Edits to a minibinder against an MqsR family toxin

The binder covered a surface of strands, loops and a short stretch of helix on its target, an MqsR family toxin from a type II toxin-antitoxin system. All structures and binding changes described here were computed, and none was observed in an experiment.

Target sequence: MAKWKPHYDLKKSKSLIDSDKYIIVKSAKTTAFKLNFNEQRIKDVLLNIKPSDFSKSEEDWQIKGHWQDAYKTCYDGHRLYVKWKITENKEEHLLVLSFKEDQGGEI

Starting design, a 75-residue minibinder: SVLVDRLYRIASRFYKRGRSFKRTYRVLKRVAGGDMDLGNAIANDAADMLGVPPNAEDEENEEEDEAELAEDAAN

Folding the sequences together gives this model.
């Protein structure tokens, strides 16, 4: 069985989120808004993610050695799928790549 | 942010004019000051939103890309 732990440390990820060093891609923002999460509520969800919510880490298919961490968390009656990565450039920030209703399916 | 809005605007314009993912990503990375993670994330996101196939090929045209970037800067 494959060993699964976040590629990006959750405490560090939350530190970036708490200091507003994050960007939510437009599709993730759109799906969050459809669930009635404004930007502040999105931030609250991200900060409430727990280690036990970790689902998987995937390598980026275009950028070798870059990873994306996925979490599944319950918040305010929603089952949410949240995915992010941390940039590896000189100005480190977190990119939220997915924020949507989790259907429980797996690939 | 102003940069993120600009990146999406450029990506949307490029894709609507028939540019490939690869060509668009290269331009976004340059506009983002070499930030490949941001450029890649936005190029992918815009392509998904507009239904652009990732394997589409087109010819590189640096002169055309520069003209389109100049057009974007002038609004």
């Amino acid at each position: 069985m494959a060993k699964w732990k976040p590629h990006y440390d959750l405490k560090k990820s939350k530190s970036l989120i708490d200091s507003d060093k994050y960007i939510i891609v437009k599709s993730a923002k759109t799906t969050a808004f459809k669930l009635n999460f404004n930007e502040q509520r999105i931030k609250d969800v991200l900060l409430n993610i727990k280690p036990s919510d970790f689902s998987k880490s995937e390598e980026d298919w275009q950028i070798k050695g870059h990873w994306q961490d996925a979490y599944k968390t319950c918040y305010d009656g929603h089952r949410l799928y949240v995915k992010w990565k941390i940039t590896e450039n000189k100005e480190e920030h977190l990119l939220v790549l997915s924020f949507k209703e989790d259907q429980g399916g797996e690939i | 942010s102003v940069l993120v809005d600009r990146l999406y605007r450029i990506a949307s314009r490029f894709y609507k004019r028939g540019r490939s993912f690869k060509r668009t990503y290269r331009v976004l990375k340059r506009v983002a000051g070499g930030d490949m993670d941001l450029g890649n994330a936005i190029a992918n996101d815009a392509a998904d939103m507009l239904g652009v196939p990732p394997n589409a090929e087109d010819e590189e045209n640096e002169e055309e890309d520069e003209a389109e970037l100049a057009e974007d800067a002038a609004n």

In the binder's first helix, Val4 lay against target Ile23, and Tyr8 against target Lys26. The binder's loop residue Asp35 hydrogen-bonded to target Asn89. Along its third helix, Asp37 paired with target Lys85, Asn40 and Asn44 met the target loop bearing Gln62 and Ile63, and Asp45 and Met49 engaged target Lys26 and Ser27.

The predicted interaction with the target was essentially unaffected by N40A. Binder Asn40 had rested against target Ile63, which alanine only grazed. Binder Asn44 lost its hydrogen bond to target Gln62, while binder Asp35 gained one to target His93, perhaps offsetting the losses. The edit was not kept.

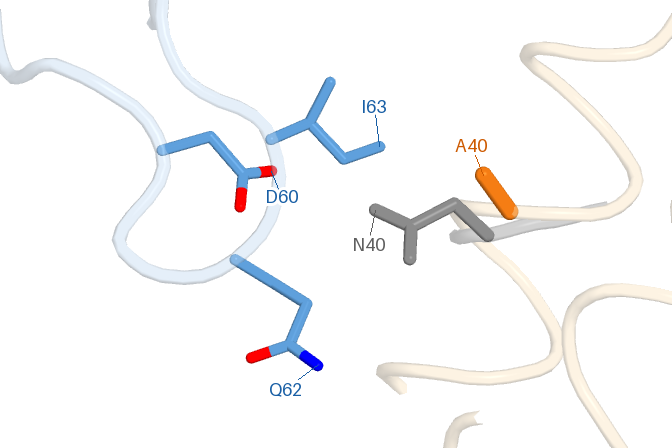
N40A is shown with target Asp60, Gln62 and Ile63, with the old side chain gray, the new one orange and target residues blue. Throughout, dashed lines are the polar contacts of just the one model drawn; a bond that most other predictions lack is treated as absent in the text.

Introduced into the starting design, Y8L+L38I+M49R was a large setback for predicted binding. Binder Tyr8 had hydrogen-bonded to the backbone of target Lys26, binder Leu38 had brushed target Ile23 and Leu95, and binder Met49 had covered target Lys26 and Ser27. No reliable pose emerged. Arginine near lysine may have caused repulsion, but no single edit could be blamed.

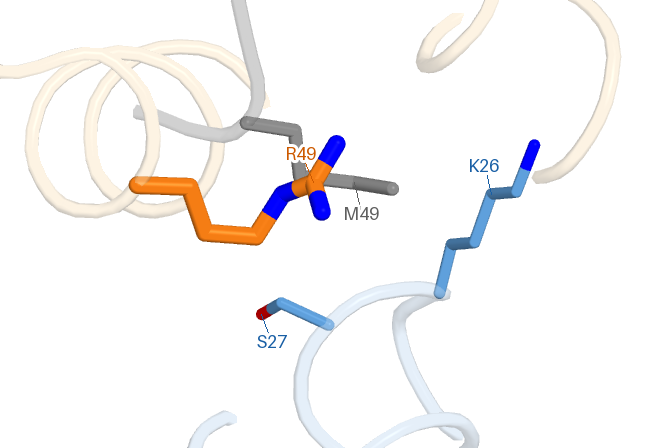
M49R is shown with target Lys26 and Ser27.

Where F21Q was made, modelled affinity was preserved. At this position in the binder's second helix, phenylalanine and glutamine alike only skimmed target Gln62, suggesting that the ring contributed little. The starting design remained the best design so far.

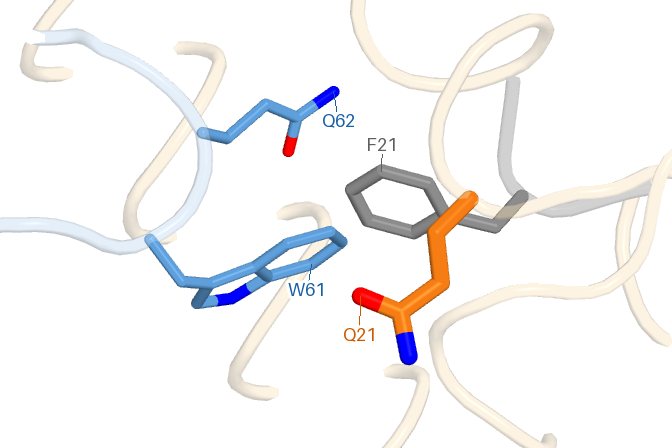
F21Q is shown with target Trp61 and Gln62.

D37I+L38W+N40H pushed predicted binding sharply downward. Besides its salt bridge to target Lys85, binder Asp37 had contacted target Thr87 and hydrogen-bonded to target His66 and the Glu88 backbone. Isoleucine could supply neither the charge nor those bonds, and the other edits added bulk nearby. Without a dependable pose, these remained only possible causes.

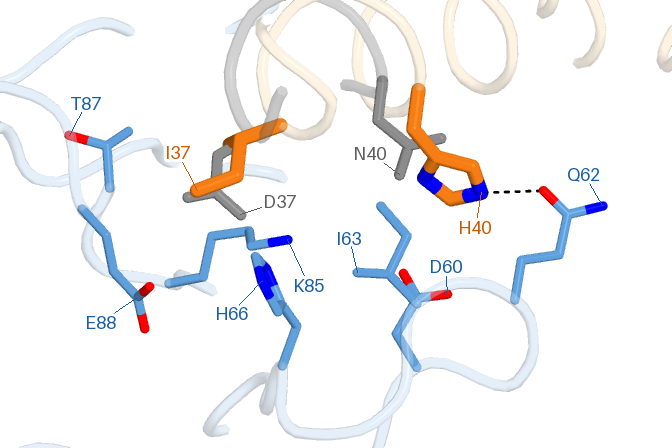
D37I and N40H are shown with target residues including Ile63, His66, Lys85 and Glu88.

The computed interaction between the target and the Y25F variant benefited. Removing this hydroxyl from the binder's second helix left the ring still only grazing target Ile63, but binder Asn40 gained a hydrogen bond to target Gln62, so the effect may have been indirect. This variant became the best design so far.

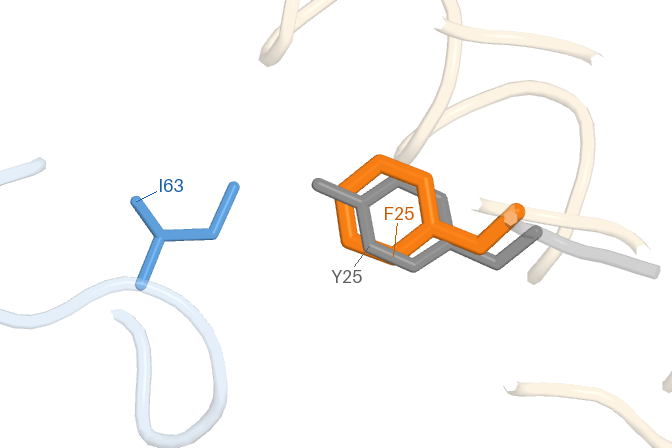
Y25F is shown with target Ile63.

Added to that design, M36A+G39A+N40S was neutral for predicted binding and was not retained. In the binder's third helix, Ala36 gave up most of methionine's contact with target Ile63, and position 39 stayed without steady contact. Binder Ser40 still lay against Ile63 but hydrogen-bonded to target Asp60 instead of Gln62, and binder Phe21 gained contact with target Trp61. Gains and losses may have balanced.

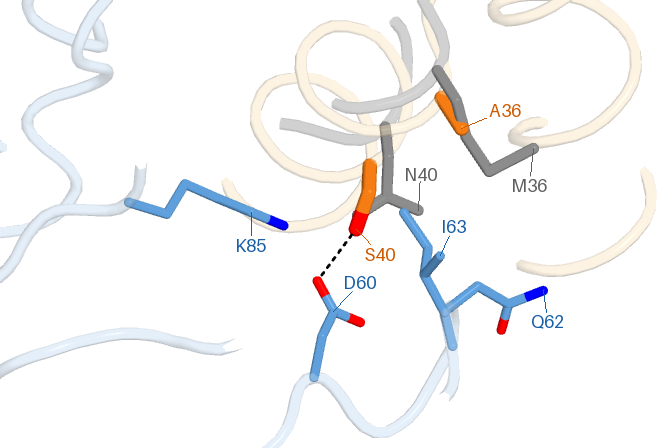
N40S and M36A are shown with target Asp60, Gln62, Ile63 and Lys85.

Where Y8M+F21D+L38E was made, expected affinity fell steeply. The variant could not be placed with confidence. It lacked the binder tyrosine that had bonded to target Lys26 and the phenylalanine that by then leaned on target Gln62. A charge at binder position 38, near the nonpolar target Ile23 and Leu95, may also have been costly.

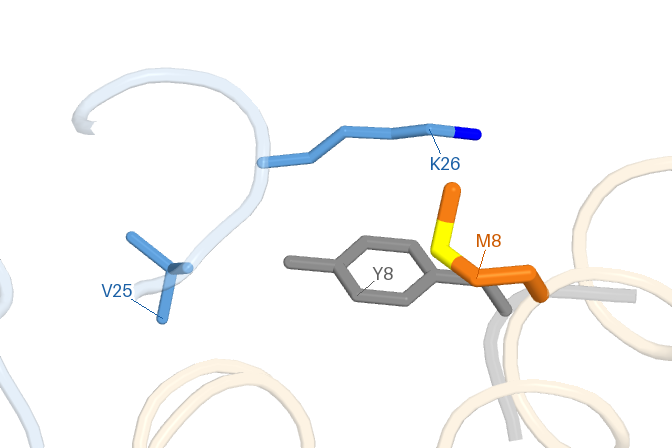
Y8M is shown with target Val25 and Lys26, with the variant laid onto the earlier design's pose.

R19F+F21R+N40S moved predicted binding upward. Binder position 19, in a loop, had no steady target contact before or after, and binder Arg21 lost phenylalanine's contact with target Gln62. Binder Ser40 kept asparagine's hydrogen bond to Gln62 and its contact with target Ile63, while binder Phe25 now settled against both. That closer fit may explain the gain, though no edit could be credited alone. All three were carried forward with Y25F.

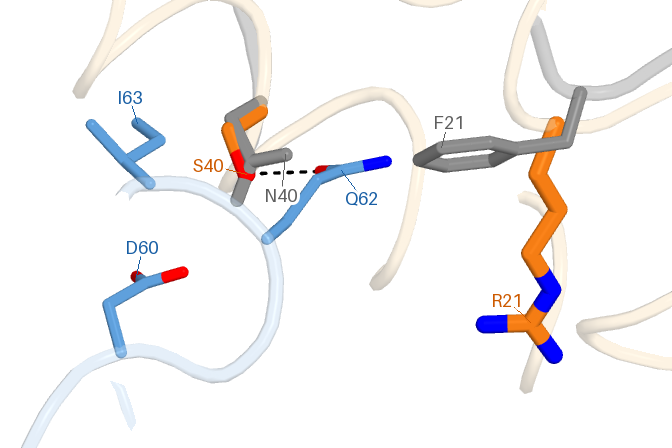
N40S and F21R are shown with target Asp60, Gln62 and Ile63.

The modelled interaction between the target and the Y8F+D45N+M49A variant suffered greatly. Binder Asp45 had lain against target Val25 and hydrogen-bonded to the target's Ser27 side chain and the backbone of Lys26 and Ser27. Neutral asparagine probably suited those donors less well, while the other edits removed the Tyr8 hydroxyl and most of the Met49 side chain from the binder. No trustworthy pose was obtained.

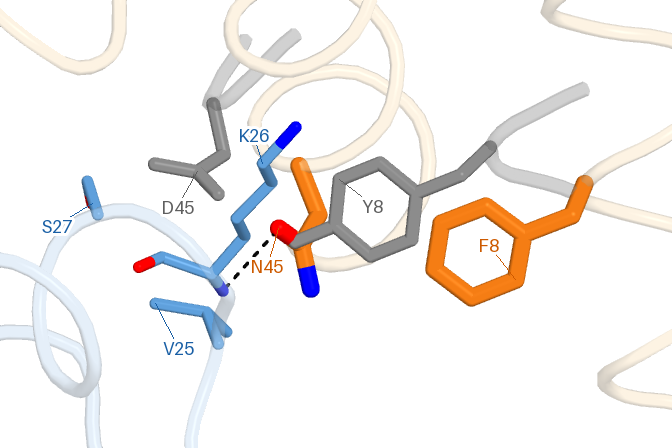
D45N and Y8F are shown with target Val25, Lys26 and Ser27.

Introduced into the best design so far, E60D was a neutral change for computed binding and was not kept. Neither acidic side chain at this binder loop position made lasting contact with the target.

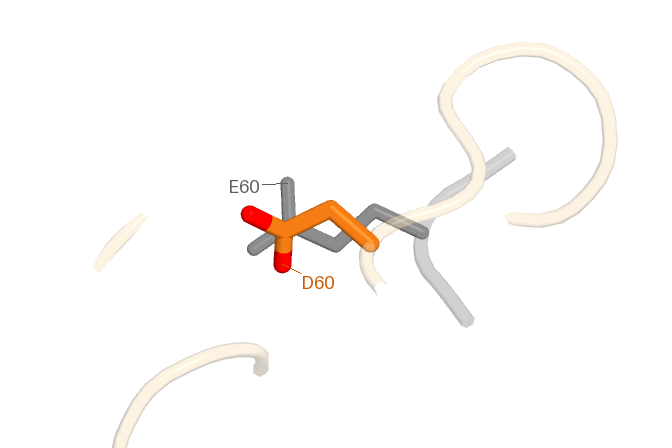
E60D is shown, with no target residue close enough to draw.

Where D35A was made, predicted affinity dropped sharply. Binder Asp35 had rested on target Thr87 and hydrogen-bonded to target Asn89, whereas alanine scarcely reached Asn89. Binder Leu38 gained firmer contact with target Leu95, but this apparently could not replace the polar link between the binder and target loops.

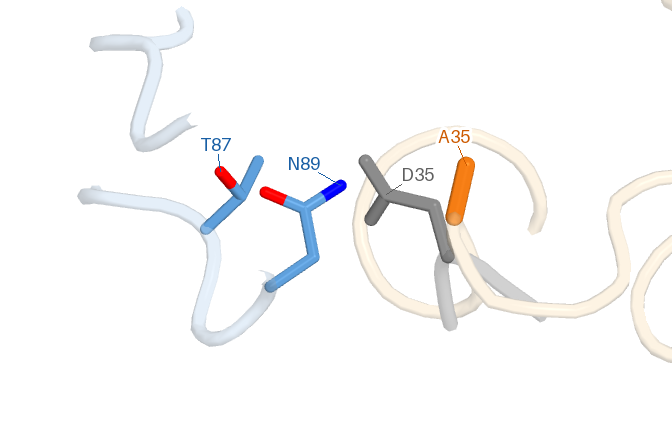
D35A is shown with target Thr87 and Asn89.

A74L moved modelled binding essentially nowhere and was set aside. Neither alanine nor the larger leucine steadily engaged the target from this position in the binder's fourth helix.

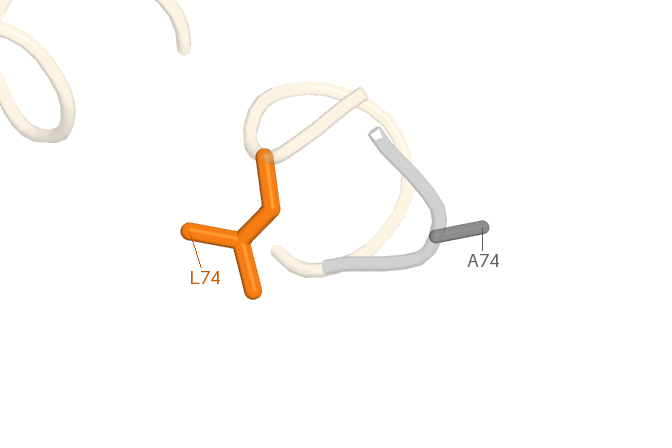
A74L is shown with the old binder laid onto the new pose and no target residue close enough to draw.

The predicted interaction between the target and the F25L+D37R+L38K variant suffered badly. No pose was reliable, so the cause could only be inferred. The binder lost the ring that had covered target Gln62 and Ile63, and gained positive charges at and beside the position that had paired with target Lys85, plausibly turning attraction into repulsion.

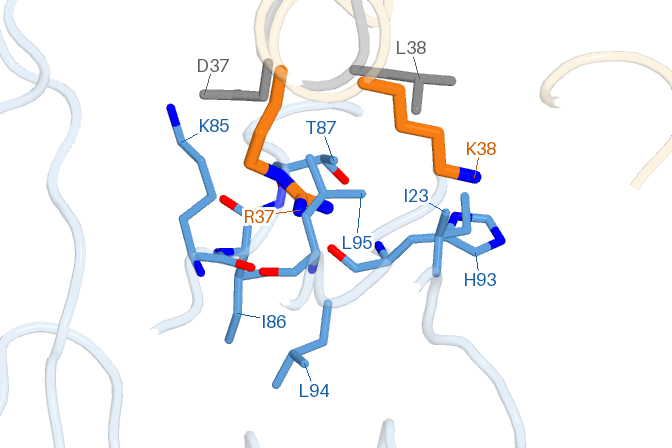
D37R and L38K are shown with target residues including Ile23, Lys85, Thr87 and Leu95, with the variant laid onto the earlier design's pose.

Introduced into the binder's second helix, R30K was neutral for expected binding and was not adopted. It conserved a positive charge at a position with no persistent target contact either way.

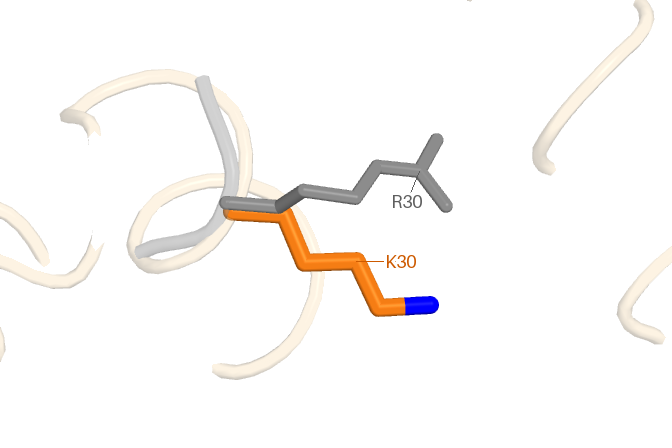
R30K is shown, with no target residue close enough to draw.

Where K29E was made, computed affinity held about level. Even a charge reversal was tolerated here in the binder's second helix, probably because neither side chain steadily touched the target. The best design so far was unchanged.

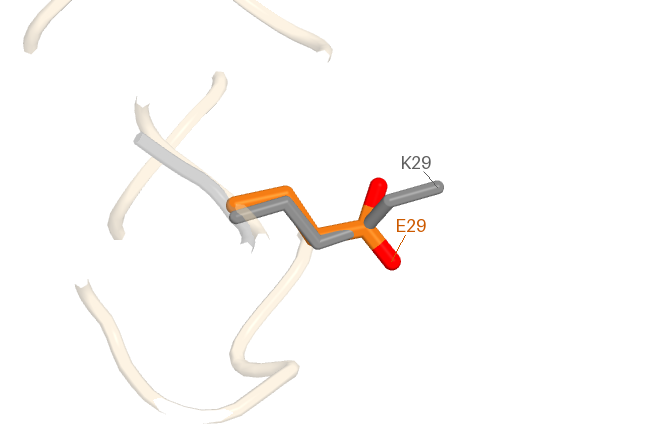
K29E is shown, with no target residue close enough to draw.

On its own, Y8M drove predicted binding far downward. Binder Met8 still lay against target Lys26 but lacked tyrosine's hydrogen bond to its backbone, and a new bond from binder Ser40 to target Asp60 did not compensate. This suggested that nonpolar contact alone was insufficient at position 8, consistent with the combined variants that had placed leucine, methionine or phenylalanine there.

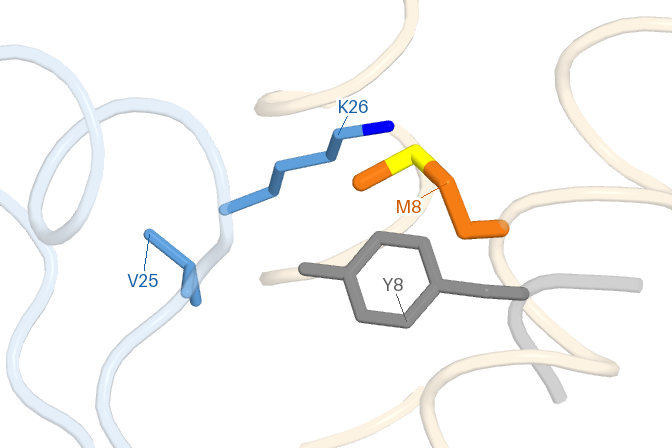
Y8M is shown with target Val25 and Lys26.

The best design overall carried R19F+F21R+Y25F+N40S. It was predicted to bind better than the starting design, and its interface was modelled with confidence.

Final design: SVLVDRLYRIASRFYKRGFSRKRTFRVLKRVAGGDMDLGSAIANDAADMLGVPPNAEDEENEEEDEAELAEDAAN

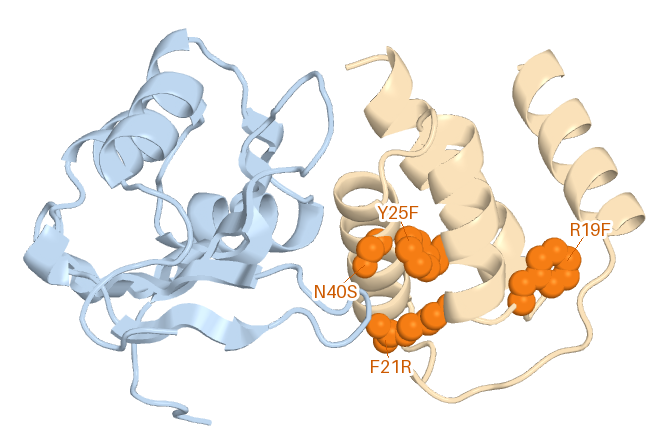
The whole final complex is shown with the target pale blue, the binder pale orange and side chains that differ from the start as orange spheres.

The predictions favored a binder with well-placed polar anchors. Single edits gave the clearest support for tyrosine at binder position 8, bonding to the backbone of target Lys26, and aspartate at 35, bonding to target Asn89. Binder Asp37 facing target Lys85 and His66, and binder Asp45 and Met49 facing target Lys26 and Ser27, also appeared important, although they were changed only in combination. At the target's Gln62 and Ile63 loop, the predictions favored phenylalanine over tyrosine at binder position 25 and accepted serine or asparagine at 40, with binder Met36 and Asn44 adding contact. Binder positions 29, 30, 60 and 74 tolerated the edits tried. The predictions argued against removing the polar anchors and, less certainly, against placing positive charge near the target's lysines or replacing binder Leu38, which was only ever edited alongside an anchor.